# Reshaping a minibinder for EUBREC_1961

The starting design is a 68-residue helical minibinder modelled against EUBREC_1961, a probable transcriptional regulatory protein from Agathobacter rectalis. All structures and binding effects here are computed predictions, not experimental measurements.

Target: MSGHSKFANIKHKKEKNDAAKGKIFTMIGRELAVAVKEGGPDPANNFKLAQVVAKAKANNMPNDTIERGIKKAAGDGNSVNYETATYEGYGPSGTAIIVKCLTDNKNRTAANVRNAFTKGQGSIGTQGCVSYMFDEKGQIIIDKEECDMDADDLMMQALDAGAEDFADEDDSYEITTAPADFDAVRAALEEAGITMASAEVTMIPQTYVTLTDEADITNIGRILDLLDDDDDVQEVYHNWEE

Starting design: MKERLLKKMELLRALRKMRRFLSQIMFAIKFYQEKNGASEITEEILEFLFNERQSFEFEEQIVKKFFQ

Co-folded model of the target and the binder:
């Protein structure tokens, strides 16, 4: 039962992101602005900016759009100040949801996030109410169809590079790292010629909830759809096993 | 060196499993409180579970540093 939904979820999220390019570019633009404000406009001297630029290129953001975003963020005058805001709450029947936002208006974001939870019969909680149910980890997913390396050899390479765990799933391998070790493990796998379907530091639920009640499924879906459509929402983490 | 890496992975798995089990119990109690309100008894149980969970989380950090 486990593992299958992780690889399928990665494919589904990629398809959704490809279809919704406008929102992805808007959020990347905000990330560029934050990185430039913190470390300056030169990716060679600003590691966070270099990471956001790499993310922008991976999402097919045109180079001239990236350059304009950096110049705008570096310019004199009224640069917009984006702040992080995190909301936590409950969905139907024991589902946990974390909403990570990057916003220039926390009052607007709070109202919209509360509305999303309300529309799906969930409830927003206090900070920390569900975050202990998630682990922040580096996660690397490898499609077995695109990997020629023996599973034991791959496992040992990942562990030797600093990974904490290796799981041999039905259609994929999952490599887990501490956040601080992620870059080194990813680089070692890239040097070995391994194609990674996904590689990111993310919040991984400690347990998953399967919903069988159709009303519950409709309600969690409504919460997630409203959050996914919100330009202030950077990431949504949840423990629903779709 | 191979044996050391595998033992590290196995120990982290065991500690993570224990910590996650405590998290599941905490969540069940918190979810009950959302529907029925907090009580002195449920708050005391949550505090105990939180402390036990923190202990396992700390041990995970120790294991990682020891095998570094």
């Amino acid at each position: 039962m486990s593992g299958h939904s992780k690889f399928a979820n990665i494919k589904h999220k990629k398809e959704k992101n490809d279809a919704a390019k406008g929102k992805i570019f808007t959020m990347i633009g905000r990330e560029l602005a934050v990185a430039v404000k913190e470390g300056g406009p030169d990716p060679a001297n600003n590691f966070k900016l270099a990471q956001v630029v790499a993310k922008a290129k991976a999402n097919n953001m045109p180079n001239d759009t990236i350059e304009r975003g950096i110049k705008k963020a570096a310019g004199d005058g009224n640069s917009v100040n984006y702040e992080t805001a995190t909301y936590e709450g409950y969905g139907p029947s024991g589902t946990a949801i974390i909403v990570k936002c990057l916003t220039d208006n926390k009052n607007r974001t709070a109202a919209n996030v509360r509305n999303a939870f309300t529309k799906g019969q969930g409830s927003i909680g206090t900070q920390g109410c569900v975050s202990y149910m998630f682990d922040e980890k580096g996660q690397i997913i490898i499609d077995k169809e695109e990997c020629d390396m023996d599973a034991d050899d791959l496992m040992m390479q990942a562990l030797d590079a600093g990974a904490e765990d290796f799981a041999d799933e039905d259609d994929s391998y999952e490599i887990t790292t501490a956040p601080a070790d992620f870059d080194a493990v990813r680089a070692a796998l890239e040097e070995a010629g391994i194609t990674m379907a996904s590689a990111e530091v993310t919040m991984i639920p400690q347990t998953y909830v399967t919903l069988t009640d159709e009303a519950d499924i409709t309600n969690i879906g409504r919460i997630l759809d409203l959050l996914d459509d919100d330009d202030d929402v950077q990431e949504v983490y949840h423990n629903w096993e779709e | 060196m191979k044996e050391r890496l595998l033992k590290k992975m196995e120990l982290l798995r065991a500690l993570r499993k224990m910590r996650r089990f405590l998290s599941q119990i905490m969540f069940a109690i918190k979810f009950y409180q959302e529907k029925n309100g907090a009580s002195e008894i449920t708050e005391e149980i949550l505090e105990f579970l939180f402390n036990e969970r923190q202990s396992f989380e700390f041990e995970e950090q120790i294991v990682k540093k020891f095998f570094q």

The binder's first helix makes most contacts. Its Leu5, Leu6 and Met9 lie against the target's helix around Met156 and Leu159, its central arginines pair with target Asp165 and Asp135, and its Phe27 sits among target Tyr90, Tyr132 and Met133. Each trial alters the parent sequence, meaning the best design so far.

## Trial 1: histidine in place of Met1, tyrosine in place of Arg20, histidine in place of Phe27

Q: Binder Met1 has no steady contact, Arg20 pairs with target Asp135, and Phe27 packs around target Tyr132. What does replacing them do?

A: Predicted affinity falls sharply, and no reliable pose emerges. The substitutions cannot be judged separately.

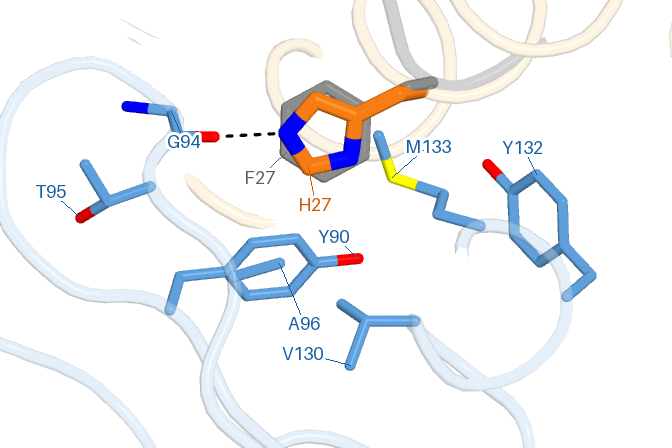
Histidine (orange) in place of binder Phe27 (gray), with target Tyr90, Tyr132 and Met133 (blue). Each close-up shows one of several predicted models, with close polar atoms joined by dashes; the text counts only contacts that most of the models share.

## Trial 2: arginine in place of Lys2, tyrosine in place of Arg20

Q: Binder Lys2 touches target Met156, while Arg20 meets target Asp135 and Gln206. How does this pair fare?

A: The predicted effect is strongly negative. With the binder's placement uncertain, contacts offer no explanation.

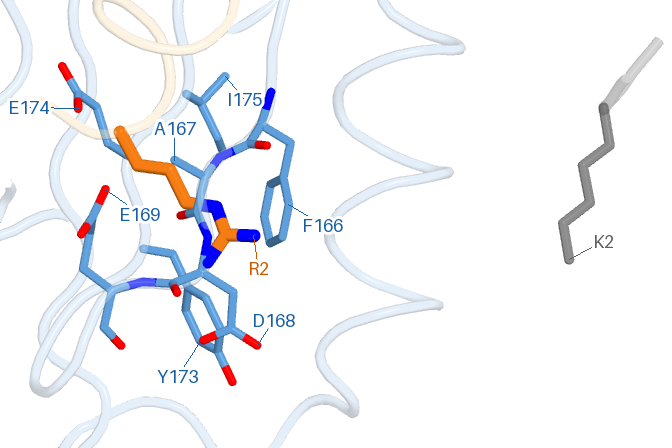
Arginine in place of Lys2, overlaid on the parent pose, with target Phe166, Asp168 and Glu169.

## Trial 3: glutamine in place of Leu6, phenylalanine in place of Arg19 and Met26

Q: These binder residues contact, respectively, target Met155 and Met156, Asp135, and Tyr132. What follows?

A: The substitutions are predicted to impair binding severely, leaving no dependable pose. Losing both hydrophobic packing and a salt bridge may be responsible.

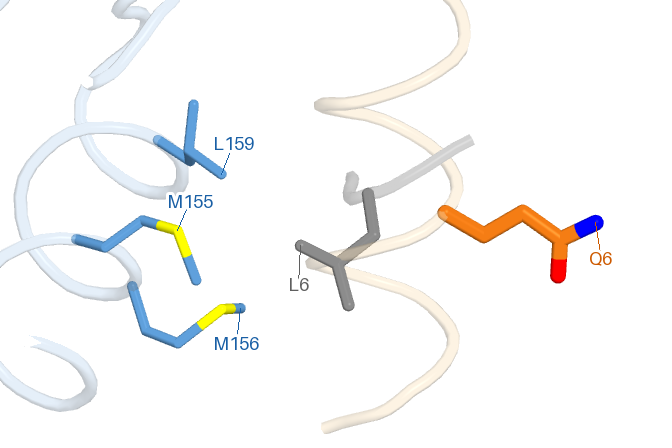
Glutamine in place of Leu6, overlaid on the parent pose, with target Met155, Met156 and Leu159.

## Trial 4: serine in place of Ala28, histidine in place of Lys30, tyrosine in place of Phe66

Q: Of these binder residues, only Lys30 steadily touches the target, at Tyr132. Does binding shift?

A: The set is predicted to be tolerated, and the parent stays. Binder His30 hydrogen-bonds to target Tyr132, while binder Arg16 loses its salt bridge to target Asp165, perhaps offsetting the gain.

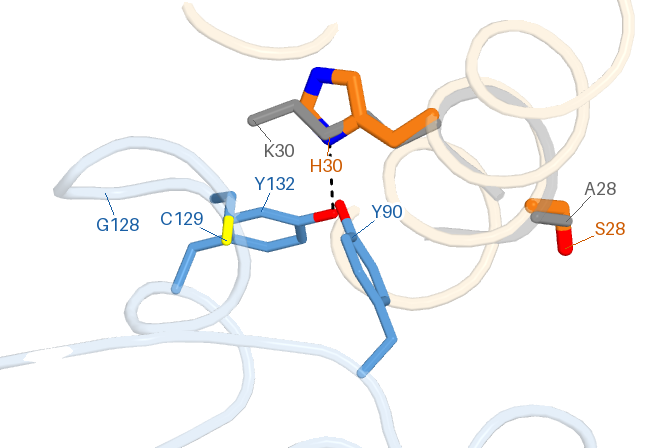
Histidine in place of Lys30 and serine in place of Ala28, with target Cys129 and Tyr132.

## Trial 5: tyrosine in place of Arg20, tryptophan in place of Phe50

Q: Binder Arg20 pairs with target Asp135, and Phe50 lacks steady contact. What is the effect?

A: Predicted affinity rises, and this becomes the parent sequence. Binder Tyr20 hydrogen-bonds to target Asp135 and packs against it and Gln206, while binder Trp50 grazes target Tyr132. Since Tyr20 appeared in two unfavorable variants, it may depend on Trp50's support.

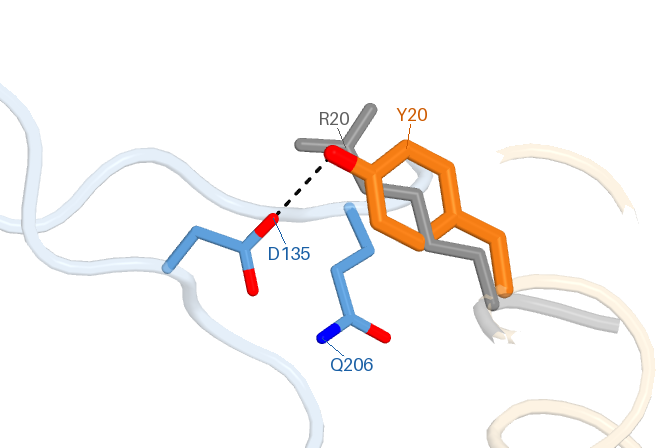
Tyrosine in place of Arg20, with target Asp135 and Gln206.

## Trial 6: histidine in place of Phe27 and Lys30

Q: Both binder residues rest on target Tyr132, with Phe27 also reaching Tyr90, Gly94, Ala96 and Met133. What happens?

A: Predicted affinity holds level, so the parent stays. Binder His27 packs less widely but hydrogen-bonds to target Gly94's backbone, plausibly an even trade. Binder His30 still touches target Tyr132.

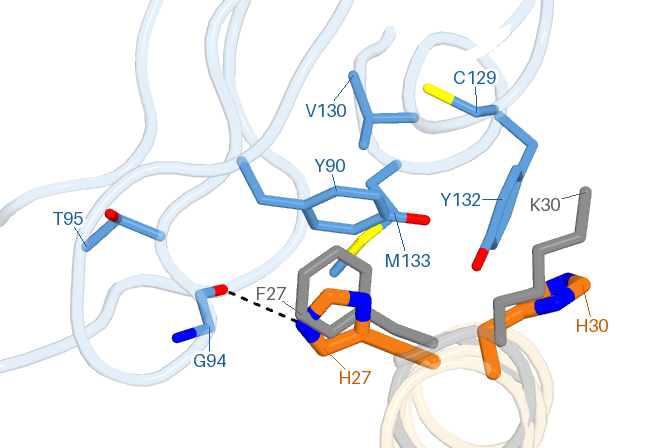
Histidine in place of Phe27 and Lys30, with target Tyr90, Gly94 and Tyr132.

## Trial 7: methionine in place of Arg19, glutamate in place of Lys30

Q: Binder Arg19 pairs with target Asp135, and Lys30 lies on target Tyr132. How does changing their charges play out?

A: This is expected to be a much weaker binder, with no settled pose. Removing positive charge opposite an acidic target residue may contribute.

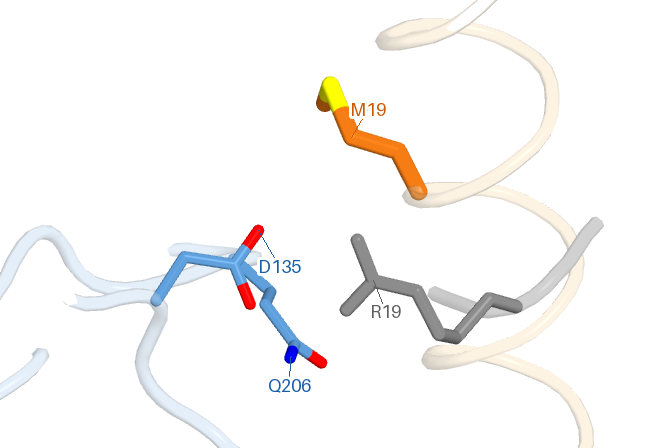
Methionine in place of Arg19, overlaid on the parent pose, with target Asp135 and Gln206.

## Trial 8: aspartate in place of Arg19 and Ser23, leucine in place of Phe27

Q: Binder Arg19 meets target Asp135, Ser23 hydrogen-bonds to target Gln206, and Phe27 packs around target Tyr132. What results?

A: The combination is predicted to be highly damaging and yields no trustworthy pose. Repulsion between the new aspartates and target Asp135 is one possible cause.

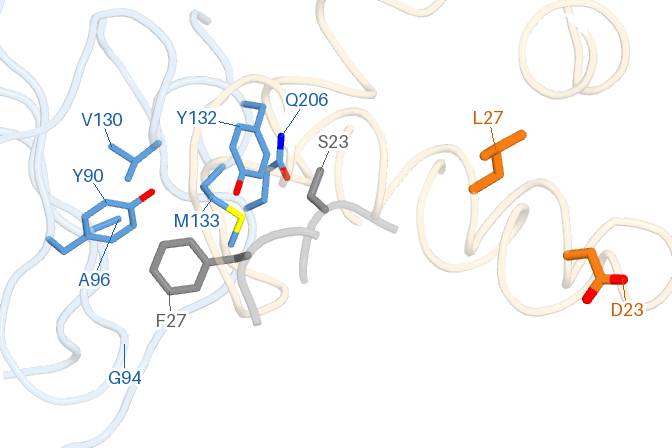
Leucine in place of Phe27 and aspartate in place of Ser23, overlaid on the parent pose, with target Tyr132 and Gln206.

## Trial 9: glutamate in place of Leu5, glutamine in place of Tyr20

Q: Binder Leu5 covers target Met156, Leu159 and Asp160, and Tyr20 hydrogen-bonds to target Asp135. How does the variant compare?

A: Predicted affinity falls steeply. Binder Glu5 loses target Met156 and brings negative charge near target Asp160, while binder Gln20 keeps only target Gln206. Both changes probably cost something.

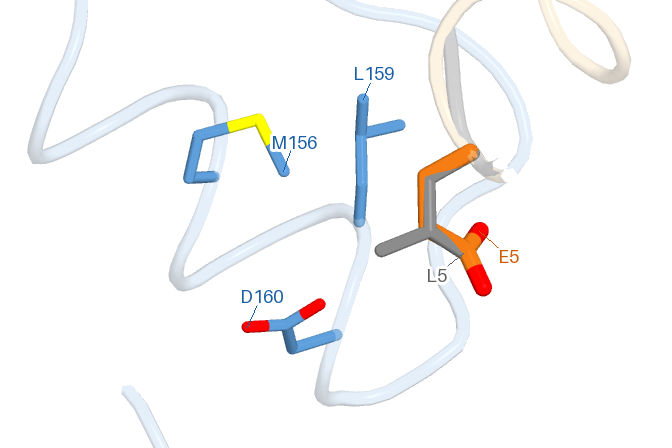
Glutamate in place of Leu5, with target Met156, Leu159 and Asp160.

## Trial 10: isoleucine in place of Leu12, glycine in place of Lys64

Q: Binder Leu12 brushes target Glu164, with which binder Lys64 forms a salt bridge. Does replacing them matter?

A: The predicted effect is heavily negative, and the pose becomes uncertain. Glycine cannot form that bridge and may loosen the binder's second helix.

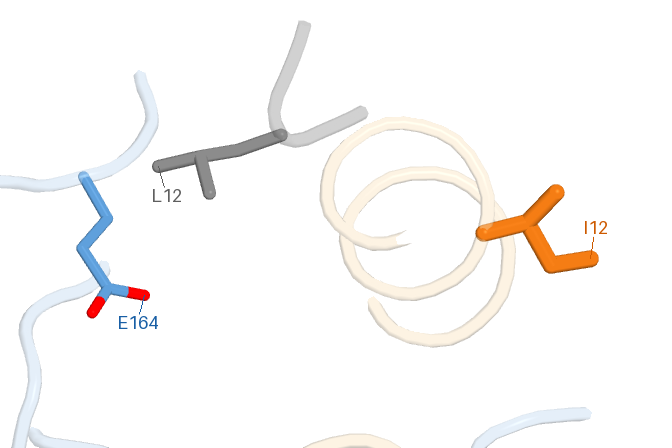
Isoleucine in place of Leu12, overlaid on the parent pose, with target Glu164.

## Trial 11: phenylalanine in place of Tyr20, tyrosine in place of Phe27, arginine in place of Lys64

Q: These binder residues engage target Asp135, Tyr132 and Glu164, respectively. What do close chemical relatives do?

A: They are predicted to impair binding greatly, with no convincing pose. Binder Phe20 lacks the hydroxyl for bonding to target Asp135, though any of the three could be responsible.

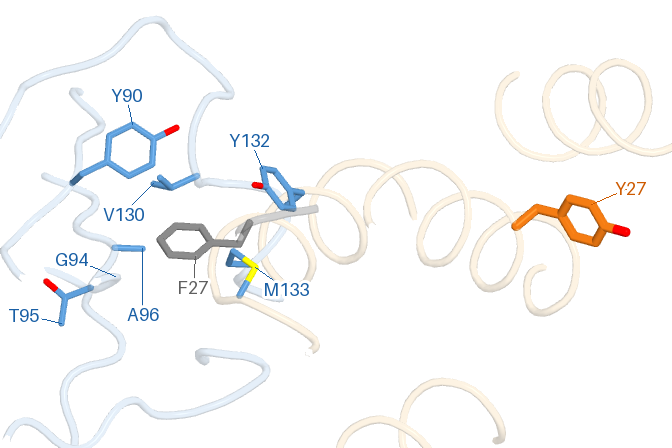
Tyrosine in place of Phe27, overlaid on the parent pose, with target Tyr90, Gly94 and Tyr132.

## Trial 12: arginine in place of Lys2, histidine in place of Phe27, alanine in place of Gln68

Q: Binder Lys2 touches target Met156, Phe27 packs around target Tyr132, and Gln68 has no steady partner. What changes?

A: The set is predicted to improve binding and becomes the parent sequence. Binder Arg2 adds a salt bridge to target Asp152, His27 hydrogen-bonds to target Gly94's backbone, and Arg16 switches from target Asp165 to Glu164, near Lys137. The new polar contacts may explain the gain, though no substitution is isolated. Arg2's different fate in trial 2 suggests that context matters.

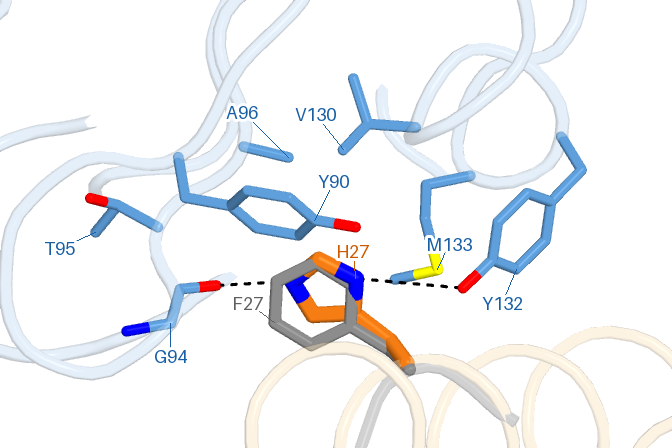
Histidine in place of Phe27, with target Tyr90, Gly94, Tyr132 and Met133.

## Trial 13: histidine in place of Met1, aspartate in place of Gln24

Q: Binder Met1 skims target Asp160, and Gln24 rests on target Thr207. What is predicted?

A: A much weaker binder is expected, with no reliable placement. These modest contacts do not explain the drop.

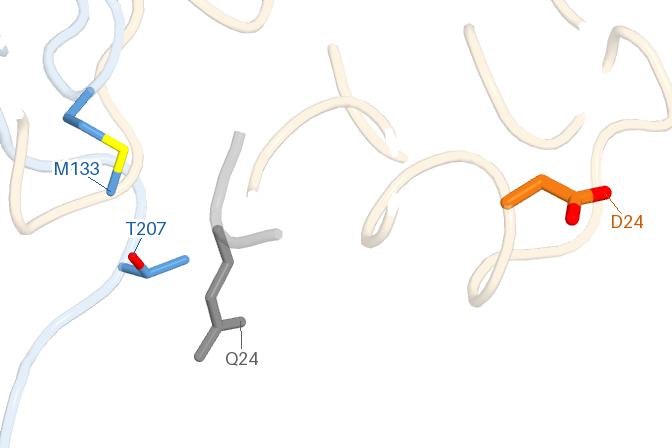
Aspartate in place of Gln24, overlaid on the parent pose, with target Met133 and Thr207.

## Trial 14: aspartate in place of Leu5, arginine in place of Lys64

Q: Binder Leu5 lies across target Met156, Leu159 and Asp160, and Lys64 pairs with target Glu164. How does this variant do?

A: Predicted affinity falls a long way, and the pose is unresolved. As in trial 9, an acid probably suits this hydrophobic patch beside target Asp160 poorly, although binder Arg64 may also contribute.

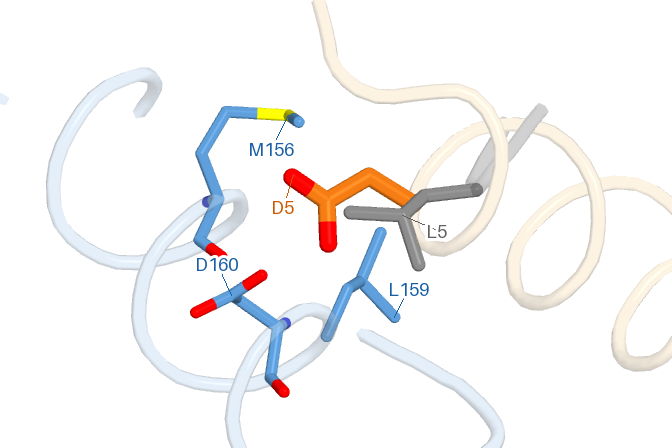
Aspartate in place of Leu5, overlaid on the parent pose, with target Met156, Leu159 and Asp160.

## Trial 15: histidine in place of Lys30, methionine in place of Phe31, asparagine in place of Gln54

Q: Binder Lys30 touches target Cys129 and Tyr132, Phe31 covers target Tyr90, Ser93 and Gly94, and Gln54 lacks steady contact. What happens?

A: The trio is predicted to be very damaging. Binder Met31 retains only target Gly94, while binder His30 shifts to target Tyr90 and His27 leaves it. Since His30 was tolerated earlier, the missing Phe31 ring is the likelier cause.

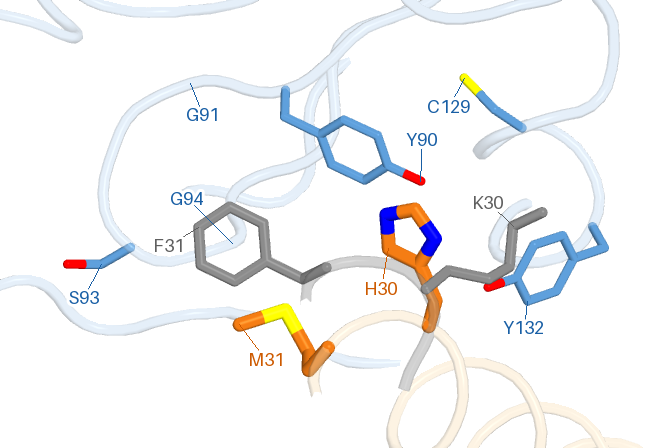
Methionine in place of Phe31 and histidine in place of Lys30, with target Tyr90, Gly94 and Tyr132.

## Trial 16: arginine in place of Met9, aspartate in place of Gln24

Q: Binder Met9 packs against target Leu159 and Asp165, and Gln24 against target Thr207. What do charges do here?

A: Their predicted effect is strongly negative, leaving no credible pose. Arginine may fit poorly against target Leu159, and binder Asp24 recurs from trial 13, so both are suspect.

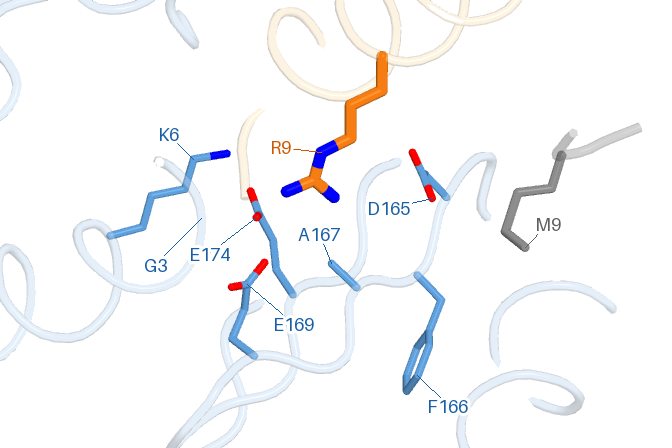
Arginine in place of Met9, overlaid on the parent pose, with target Asp165, Phe166 and Glu169.

## Trial 17: arginine in place of Glu44, tyrosine in place of Arg53

Q: Binder Glu44 has no steady contact, while Arg53 hydrogen-bonds to target Tyr132's backbone. Does binding move?

A: Predicted affinity is essentially unchanged, and the parent stays. Binder Tyr53 keeps that bond and adds one to target Gln206, without evident benefit. Binder Arg44 finds no steady partner.

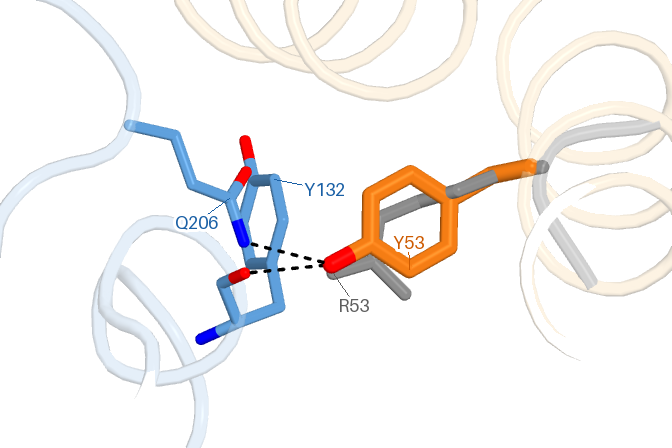
Tyrosine in place of Arg53, with target Tyr132 and Gln206.

## What the predictions favor

The best design comes from trial 12 and is expected to be a far stronger binder than the start. It carries Arg2, Tyr20, His27, Trp50 and Ala68.

Final design: MRERLLKKMELLRALRKMRYFLSQIMHAIKFYQEKNGASEITEEILEFLWNERQSFEFEEQIVKKFFA

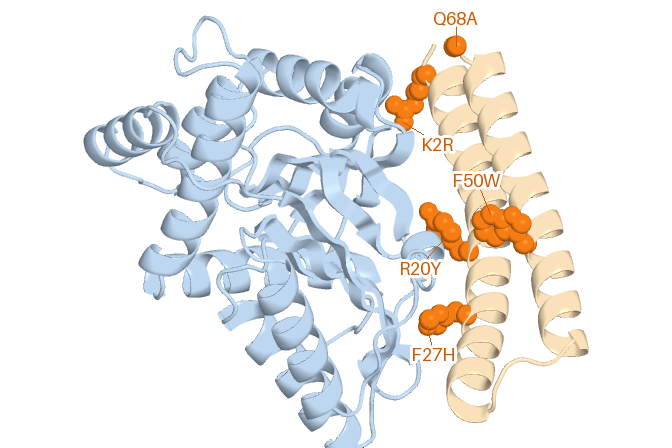
The final complex, target pale blue and binder pale orange, with side chains that differ from the start as orange spheres.

The predictions favor hydrophobic binder residues at positions 5, 6 and 9 against target Met155, Met156 and Leu159. Positive side chains at binder positions 2, 13, 19 and 64 complement target Asp152, Asp165, Asp135 and Glu164. Around target Tyr90 and Tyr132, the preferred binder has histidine or phenylalanine at 27 and an aromatic ring at 31, with Tyr20 bonding to target Asp135 and Trp50 accompanying it.

Although every substitution was tried in combination, the predictions argue against acids at binder positions 5, 19 and 24, against losing Tyr20's hydroxyl or Phe31's ring, and against replacing Arg19 or Lys64.